# Side-chain changes in a minibinder against a polymerase beta nucleotidyltransferase domain

The target is a polymerase beta nucleotidyltransferase domain-containing protein from Alphaproteobacteria, and the sequence shown may be one domain of it. The site spans helices, strands and adjoining loops, and a 64-residue minibinder meets it mainly through the binder's helices 1 and 3.

Target sequence: MTVWLRAAMAGATANLQTAFLFGSAIDPKAVARDIDIVLVTKEGAGEKGWHAIRDWRDRLAVDFEERFHMPLSAMVVTPSEWAEIDGVVVREREVLI

Starting binder: FDVRYDFLKTLLTIVKAADKTGDVERALREIDAAYDYARSEYPDKAYLFPFHYRMARKHVERLQ

Predicted starting complex, target first:
Amino acid sequence: MTVWLRAAMAGATANLQTAFLFGSAIDPKAVARDIDIVLVTKEGAGEKGWHAIRDWRDRLAVDFEERFHMPLSAMVVTPSEWAEIDGVVVREREVLI
Amino acid sequence: FDVRYDFLKTLLTIVKAADKTGDVERALREIDAAYDYARSEYPDKAYLFPFHYRMARKHVERLQ
């Protein structure tokens, strides 16, 4: 699962700065019903870069659900949005890239 | 694009209040209302809001 996600993110290329796995997927006591990911765009990527990552994410989510039979809940955020959610909504996480 | 950031900040205010009070039902109502408002105000940008909405809702639901 994470190996597949990391390989897929190599294709996200010029606009993706980092990505995190979080939520029930990283909780050893939880049974995950979906996979929670935060996708952080590069600084300076702007609205155009955000749209590019969102379009790529939409395709990834289809491929993920087909492959693993689980919904992919991937949120695409700018670095300033990430600064707002870090430590509030997203606390424990695993770095994907 | 700023409306997406404004929506996120609104949701985080609700989430932070729920973390302190434990009033999950109120927080869920406020999150749903904020989502409805954002889509009503910016119907041509409604695609910007669903994942922030879903993430905030899941966070608050886990407090139950």
């Amino acid at each position: 699962m994470t190996v597949w996600l990391r390989a897929a993110m190599a294709g996200a290329t010029a606009n993706l700065q980092t990505a995190f796995l979080f939520g029930s997927a990283i909780d050893p006591k939880a049974v995950a019903r979906d996979i929670d990911i935060v996708l952080v765009t590069k600084e300076g990527a702007g609205e155009k870069g955000w749209h590019a990552i969102r379009d790529w994410r939409d395709r990834l989510a289809v491929d993920f659900e087909e492959r693993f039979h689980m919904p992919l809940s991937a949120m695409v955020v700018t670095p300033s949005e990430w600064a707002e959610i870090d430590g509030v909504v997203v606390r424990e996480r695993e770095v994907l890239i | 694009f700023d409306v997406r950031y404004d929506f996120l900040k609104t949701l985080l205010t609700i989430v932070k209040a729920a973390d302190k009070t434990g009033d999950v039902e109120r927080a869920l109502r406020e999150i749903d209302a904020a989502y409805d408002y954002a889509r009503s105000e910016y119907p041509d940008k409604a695609y910007l809001f669903p994942f922030h909405y879903r993430m905030a809702r899941k966070h608050v639901e886990r407090l139950q």

All structures and rankings here come from computer prediction rather than laboratory measurement. Each variant is built on, and compared with, the working design, meaning the best one up to that point. Mutations are always in the binder.

## Helix 3 near target Val89

The first variant, H59W, ranks lower than the starting design. Binder His59 rests against target Val89, and with tryptophan there the complex cannot be modelled with confidence. The larger ring may not fit beside this loop.

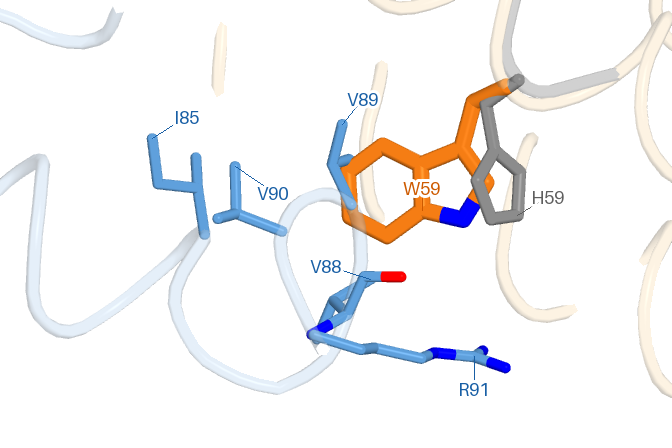
H59W is overlaid on the earlier pose near target Val88, Val89 and Arg91, with the old side chain in gray, the new one in orange and target residues in blue. In every panel, a dashed line is a polar contact in that particular model; some don't hold up in repeat predictions, and the text doesn't count them.

M55A is also disfavored by the calculation. Binder Met55 lies against target Met75 and Val89, while the alanine variant has no reliable placement. A methyl group is probably too short to cover this nonpolar patch.

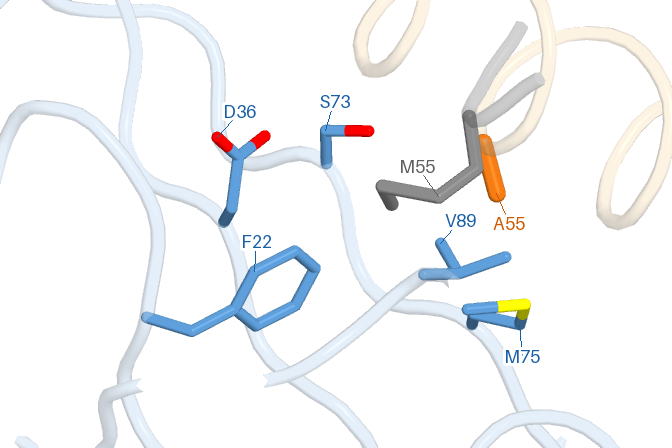
M55A is shown with target Phe22, Met75 and Val89.

## Helix 1 along target Glu81, Glu84 and Ile85

K9Y scores far below the working design and leaves the binder's position uncertain. Binder Lys9 only grazes target Glu84, so direct contact explains little, although losing a positive charge near an acidic surface could contribute.

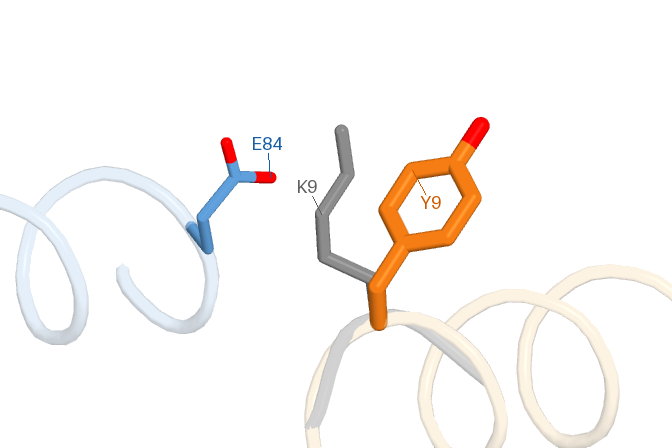
K9Y is overlaid on the earlier pose beside target Glu84.

L12I ranks about level with the working design and is not kept. Like leucine, binder Ile12 touches target Glu84 and Ile85, and it also reaches Val88. Either nonpolar shape seems acceptable here.

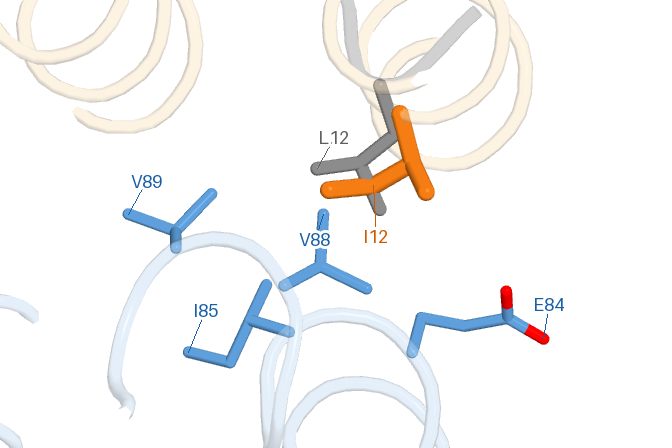
L12I is shown with target Glu84, Ile85 and Val88.

Combining L8D, L12M and Y47D ranks far lower, with no dependable pose. In the working design, binder Leu8 meets target Glu81 and Ile85, and Leu12 meets Glu84 and Ile85. Binder Tyr47 lies on target Trp50, His51 and Arg54 and hydrogen-bonds to His51. Two large contact residues become short acids, but their effects cannot be separated from each other or from L12M.

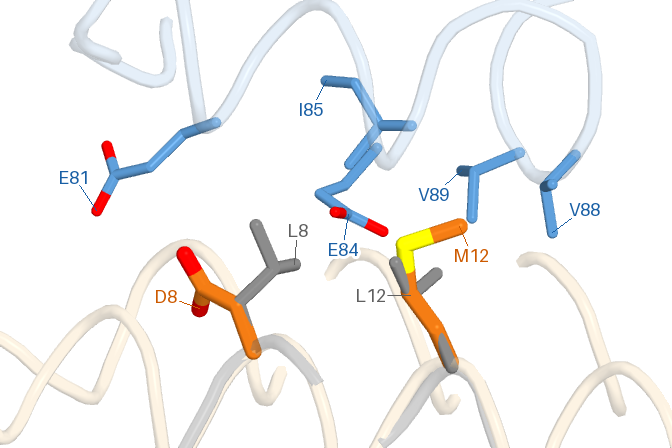
L8D and L12M are overlaid on the earlier pose near target Glu81, Glu84 and Ile85.

On its own, L8E is strongly disfavored. The binder loses the leucine that covers target Glu81 and Ile85, and no convincing complex emerges. A carboxylate here would probably be repelled by Glu81 and poorly solvated against Ile85, which may also apply to the preceding L8D.

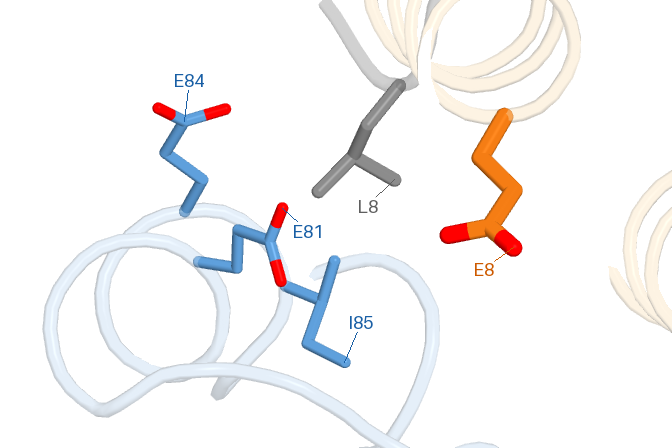
L8E is shown with target Glu81, Glu84 and Ile85.

The variant with R4S, L12K and R62M scores far below the working design, again without a trustworthy pose. Binder Arg4 normally lies against target Trp50, forms a salt bridge with Glu81 and hydrogen-bonds to the Val76 backbone, a span that serine is too short to cover. L12K puts a charge where leucine met target Ile85, and binder Arg62 had only brushed target Gly23 and Ser24. Any of the three could contribute.

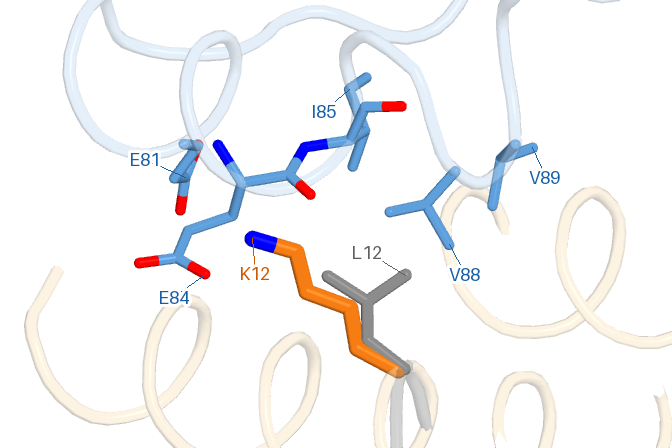
L12K is overlaid on the earlier pose near target Glu84, Ile85 and Val88.

## The target's Met75 strand and neighboring helices

F51D scores above the starting design and becomes the working design. Binder Phe51 lay against target Arg57, Ala74 and Met75. Aspartate still touches Met75, but it forms a salt bridge with Arg57 and a hydrogen bond to the Val76 backbone, suggesting that this spot offers polar partners a phenyl ring cannot use. Elsewhere, binder Lys9 pairs with target Glu84, while binder Arg54 comes close to the like-charged target Arg57.

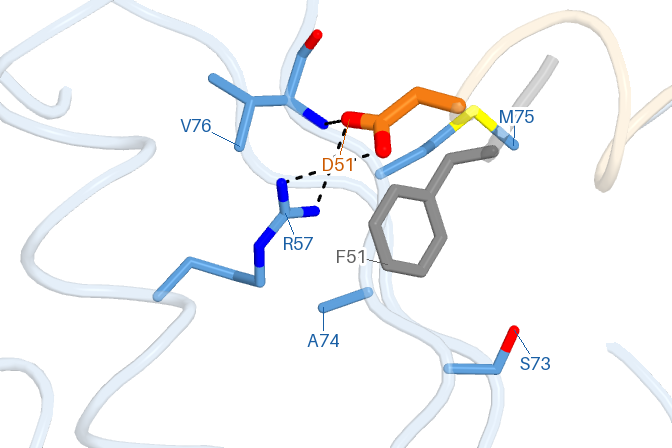
F51D is shown with target Arg57, Ala74, Met75 and Val76.

Y5M leaves the ranking essentially unchanged and is not adopted. Binder Tyr5 contacts target Ser80 and Glu84, with a hydrogen bond to the latter. Methionine gives up that bond but adds contact with Glu81. Binder Lys9 also loses its salt bridge to Glu84, and binder Leu12 shifts from target Ile85 to Val88. The tyrosine hydroxyl appears dispensable.

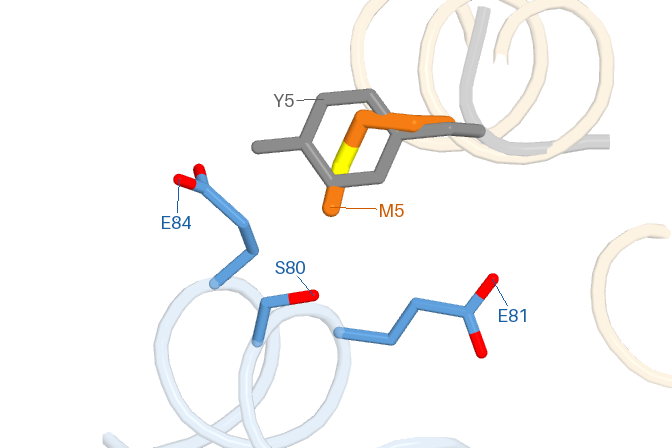
Y5M is shown with target Ser80, Glu81 and Glu84.

Together, F1W, L48I and D51I rank lower. Binder Trp1 keeps the phenylalanine's contacts with target Glu47, Trp50 and Thr78, but binder Ile48 no longer holds against Trp50. Binder Ile51 retains only target Met75, giving up the bonds to Arg57 and Val76, and the salt bridge from binder Lys9 disappears. These polar losses are a plausible cause, though no mutation is isolated.

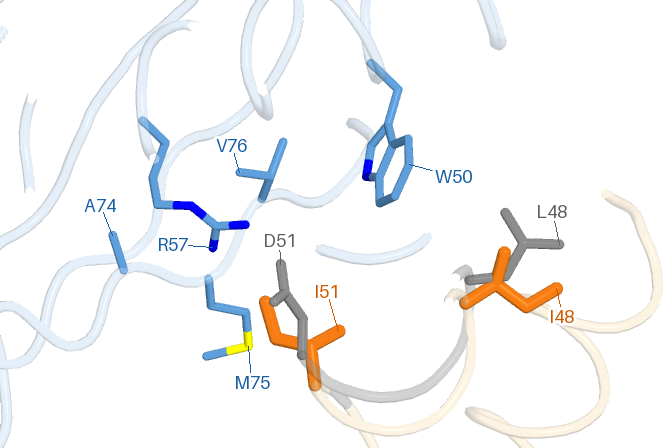
D51I and L48I are shown with target Trp50, Arg57, Met75 and Val76.

F1M is strongly favored by the calculation and is carried forward alongside F51D. The contacts do not explain the gain. Binder Phe1 touched target Glu47, Trp50 and Thr78, whereas Met1 has no persistent partner in this model. Binder Tyr47 gains a backbone hydrogen bond to target Arg54, but binder Arg4 loses its bond to the target Val76 backbone.

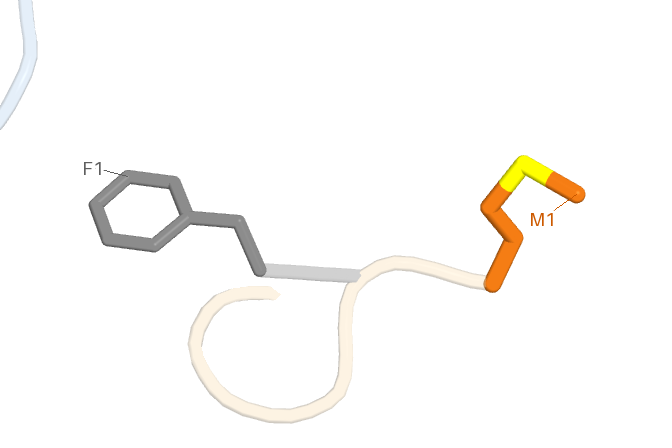
F1M is shown with the old binder overlaid on the new pose and no target residue near enough to draw.

## Helices 1 and 3 across the site

With R4K, L8M and K58L, the binder ranks far lower. Binder Lys4 preserves the contact with target Trp50 and the salt bridge to Glu81, and Met8 adds target Glu84 to the leucine's partners. The clearest loss is at binder Lys58, whose salt bridges to target Asp34 and Asp36 and hydrogen bond to Ser73 give way to a glancing leucine contact with Ser73. This suggests that the aspartates favor a positive partner, although the other mutations may share responsibility.

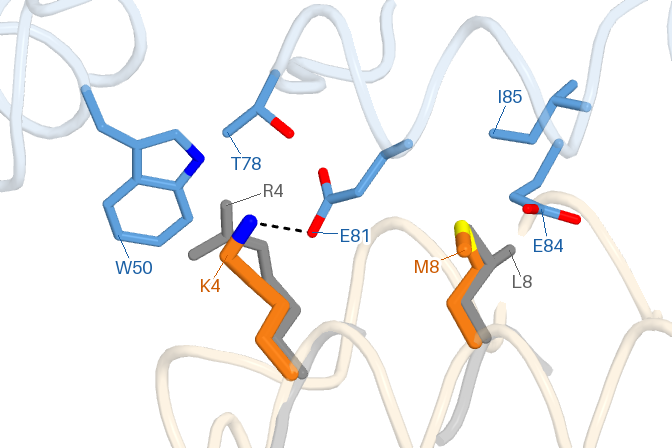
R4K and L8M are shown with target Trp50, Glu81, Glu84 and Ile85.

R4N, D51V and H59F together are heavily disfavored, and the binder's placement becomes unreliable. Asparagine cannot reproduce the salt bridge from binder Arg4 to target Glu81. Valine lacks the carboxylate with which binder Asp51 now engages both target Arg54 and Arg57, and phenylalanine enlarges the ring beside target Val89. Their separate costs are unknown.

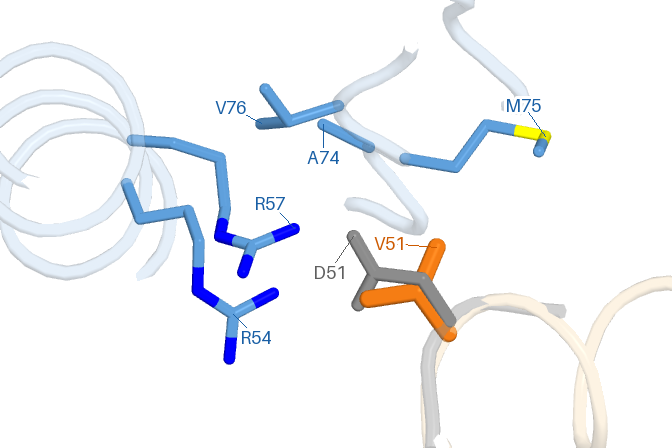
D51V is overlaid on the earlier pose near target Arg54, Arg57 and Val76.

A different set at the same positions, R4K, D51T and H59N, also scores far below the working design and yields no credible pose. Lysine keeps the charge facing target Glu81, but threonine cannot form salt bridges with the target arginines, and asparagine removes the ring that met target Val89. The result fits a preference for aspartate at binder position 51 without establishing it.

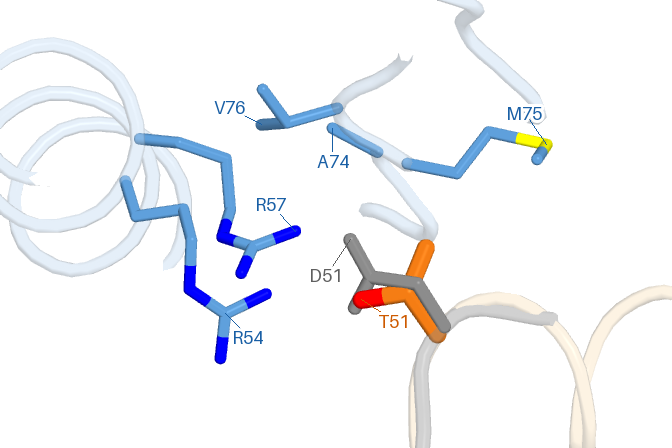
D51T is overlaid on the earlier pose near target Arg54, Arg57 and Val76.

The combination of L8M, Y47I and L48V ranks lower. Binder Met8 again touches target Glu81, Glu84 and Ile85, and Val48 maintains contact with target Trp50. Binder Ile47 keeps the backbone hydrogen bond to target Arg54 but loses the tyrosine's packing against Trp50 and His51. Loss of that broad aromatic face is a possible explanation.

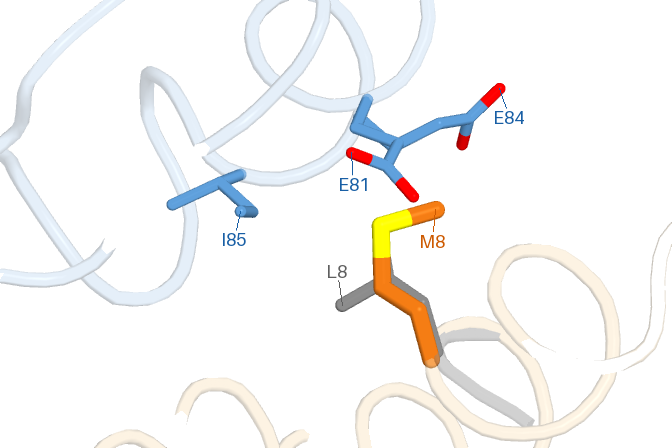
L8M is shown with target Glu81, Glu84 and Ile85.

The variant carrying D2P, Y5M and H52F ranks higher, and all three mutations enter the working design. Binder position 2 has no lasting target contact before or after. Binder Met5 keeps the tyrosine's packing on target Ser80, Glu81 and Glu84 without its hydrogen bond. Binder His52 hydrogen-bonded to target Glu81, whereas Phe52 nestles against Val77, Glu81 and Ile85.

Elsewhere, binder Arg4 regains its bond to target Val76 and binder Leu8 reaches target Glu84, while the binder's Lys9 salt bridge and Tyr47 backbone bond are lost. Y5M alone was neutral earlier, so the added nonpolar contact of Phe52 is an appealing explanation, but an effect of the proline cannot be excluded.

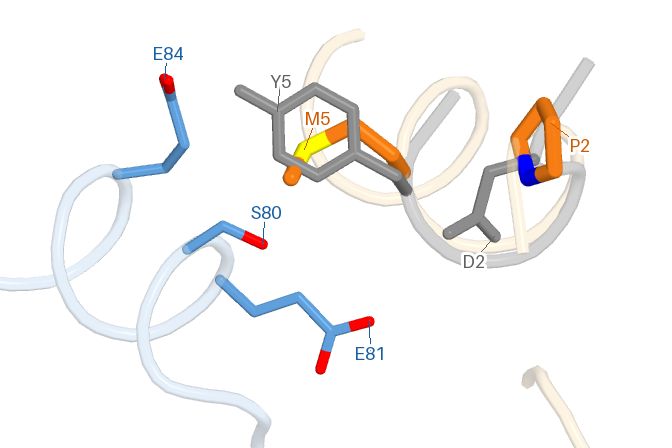
Y5M and D2P are shown with target Ser80, Glu81 and Glu84.

R4H, M5Y and F52N together score far below the new working design. Binder His4 loses the arginine's hold on target Trp50, Val76 and Glu81, Tyr5 makes no sustained contact, and Asn52 only skims Glu81. Binder Met1, which in the working design has come to lie on target Glu47 and Trp50, also lets go. New contacts from binder Leu12, Tyr47 and Asp51 apparently do not compensate. Because tyrosine at position 5 was tolerated before, the other two mutations are the likelier causes.

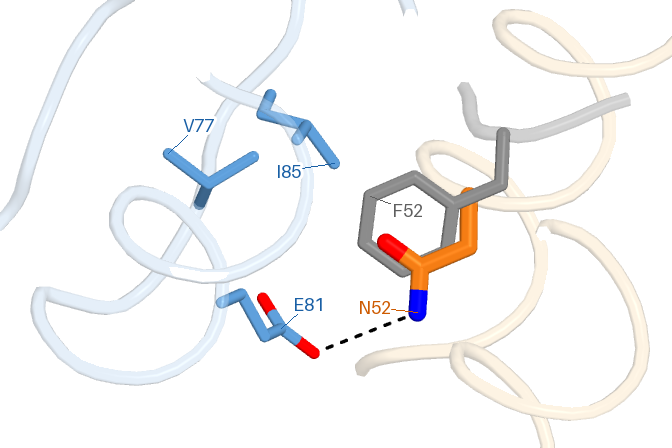
F52N is shown with target Val77, Glu81 and Ile85.

L8D, Y47M and D51E are strongly disfavored as a group, and the prediction settles on no clear pose. Binder position 8 again presents an acid to target Glu81 and Ile85, and position 47 loses the ring that lay on target Trp50, His51 and Arg54. Glutamate retains the charge facing target Arg57 but adds length. Since an acid at position 8 was costly by itself, this says little about whether Glu51 would be tolerated.

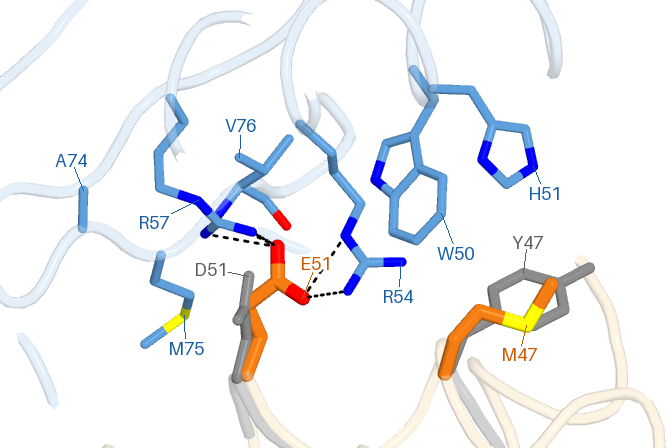
D51E and Y47M are shown with target Trp50, His51, Arg54 and Arg57.

## The interface as a whole

The best design carries F1M, D2P, Y5M, F51D and H52F. It ranks far higher than the starting design, and its interface is predicted with confidence.

Final binder: MPVRMDFLKTLLTIVKAADKTGDVERALREIDAAYDYARSEYPDKAYLFPDFYRMARKHVERLQ

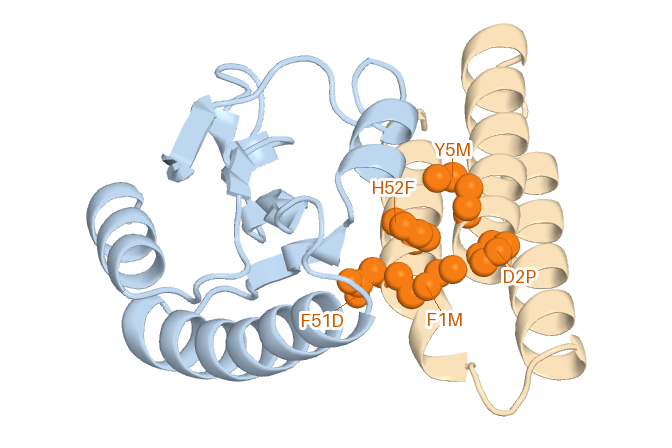
The final complex is shown with the target in pale blue, the binder in pale orange and the side chains that differ from the start as orange spheres.

The predictions favor nonpolar side chains over the target's Met75, Val77, Ile85 and Val89. Binder Leu8 and Met55 have support from single mutations, and Phe52 from combinations. Binder position 12 accepts leucine or isoleucine, and position 5 tyrosine or methionine. Around target Trp50, the favored design has Tyr47 and Leu48, along with methionine at position 1, whose large predicted advantage over phenylalanine remains unexplained.

They also favor matched charges around this core. Binder Asp51 faces target Arg57 and bonds to the Val76 backbone, and it is the best-supported of these pairings. Binder Arg4 faces target Glu81 and binder Lys58 faces target Asp34 and Asp36, though both were changed only in combinations. The final model also pairs binder Asp19 with target Arg91 and binder Arg62 with target Asp36.

The calculations argue against an acid at binder position 8, tyrosine at 9, alanine at 55 and tryptophan in place of His59. More tentatively, they disfavor removing the charges at 4, 51 and 58 or the aromatic rings at 47 and 52.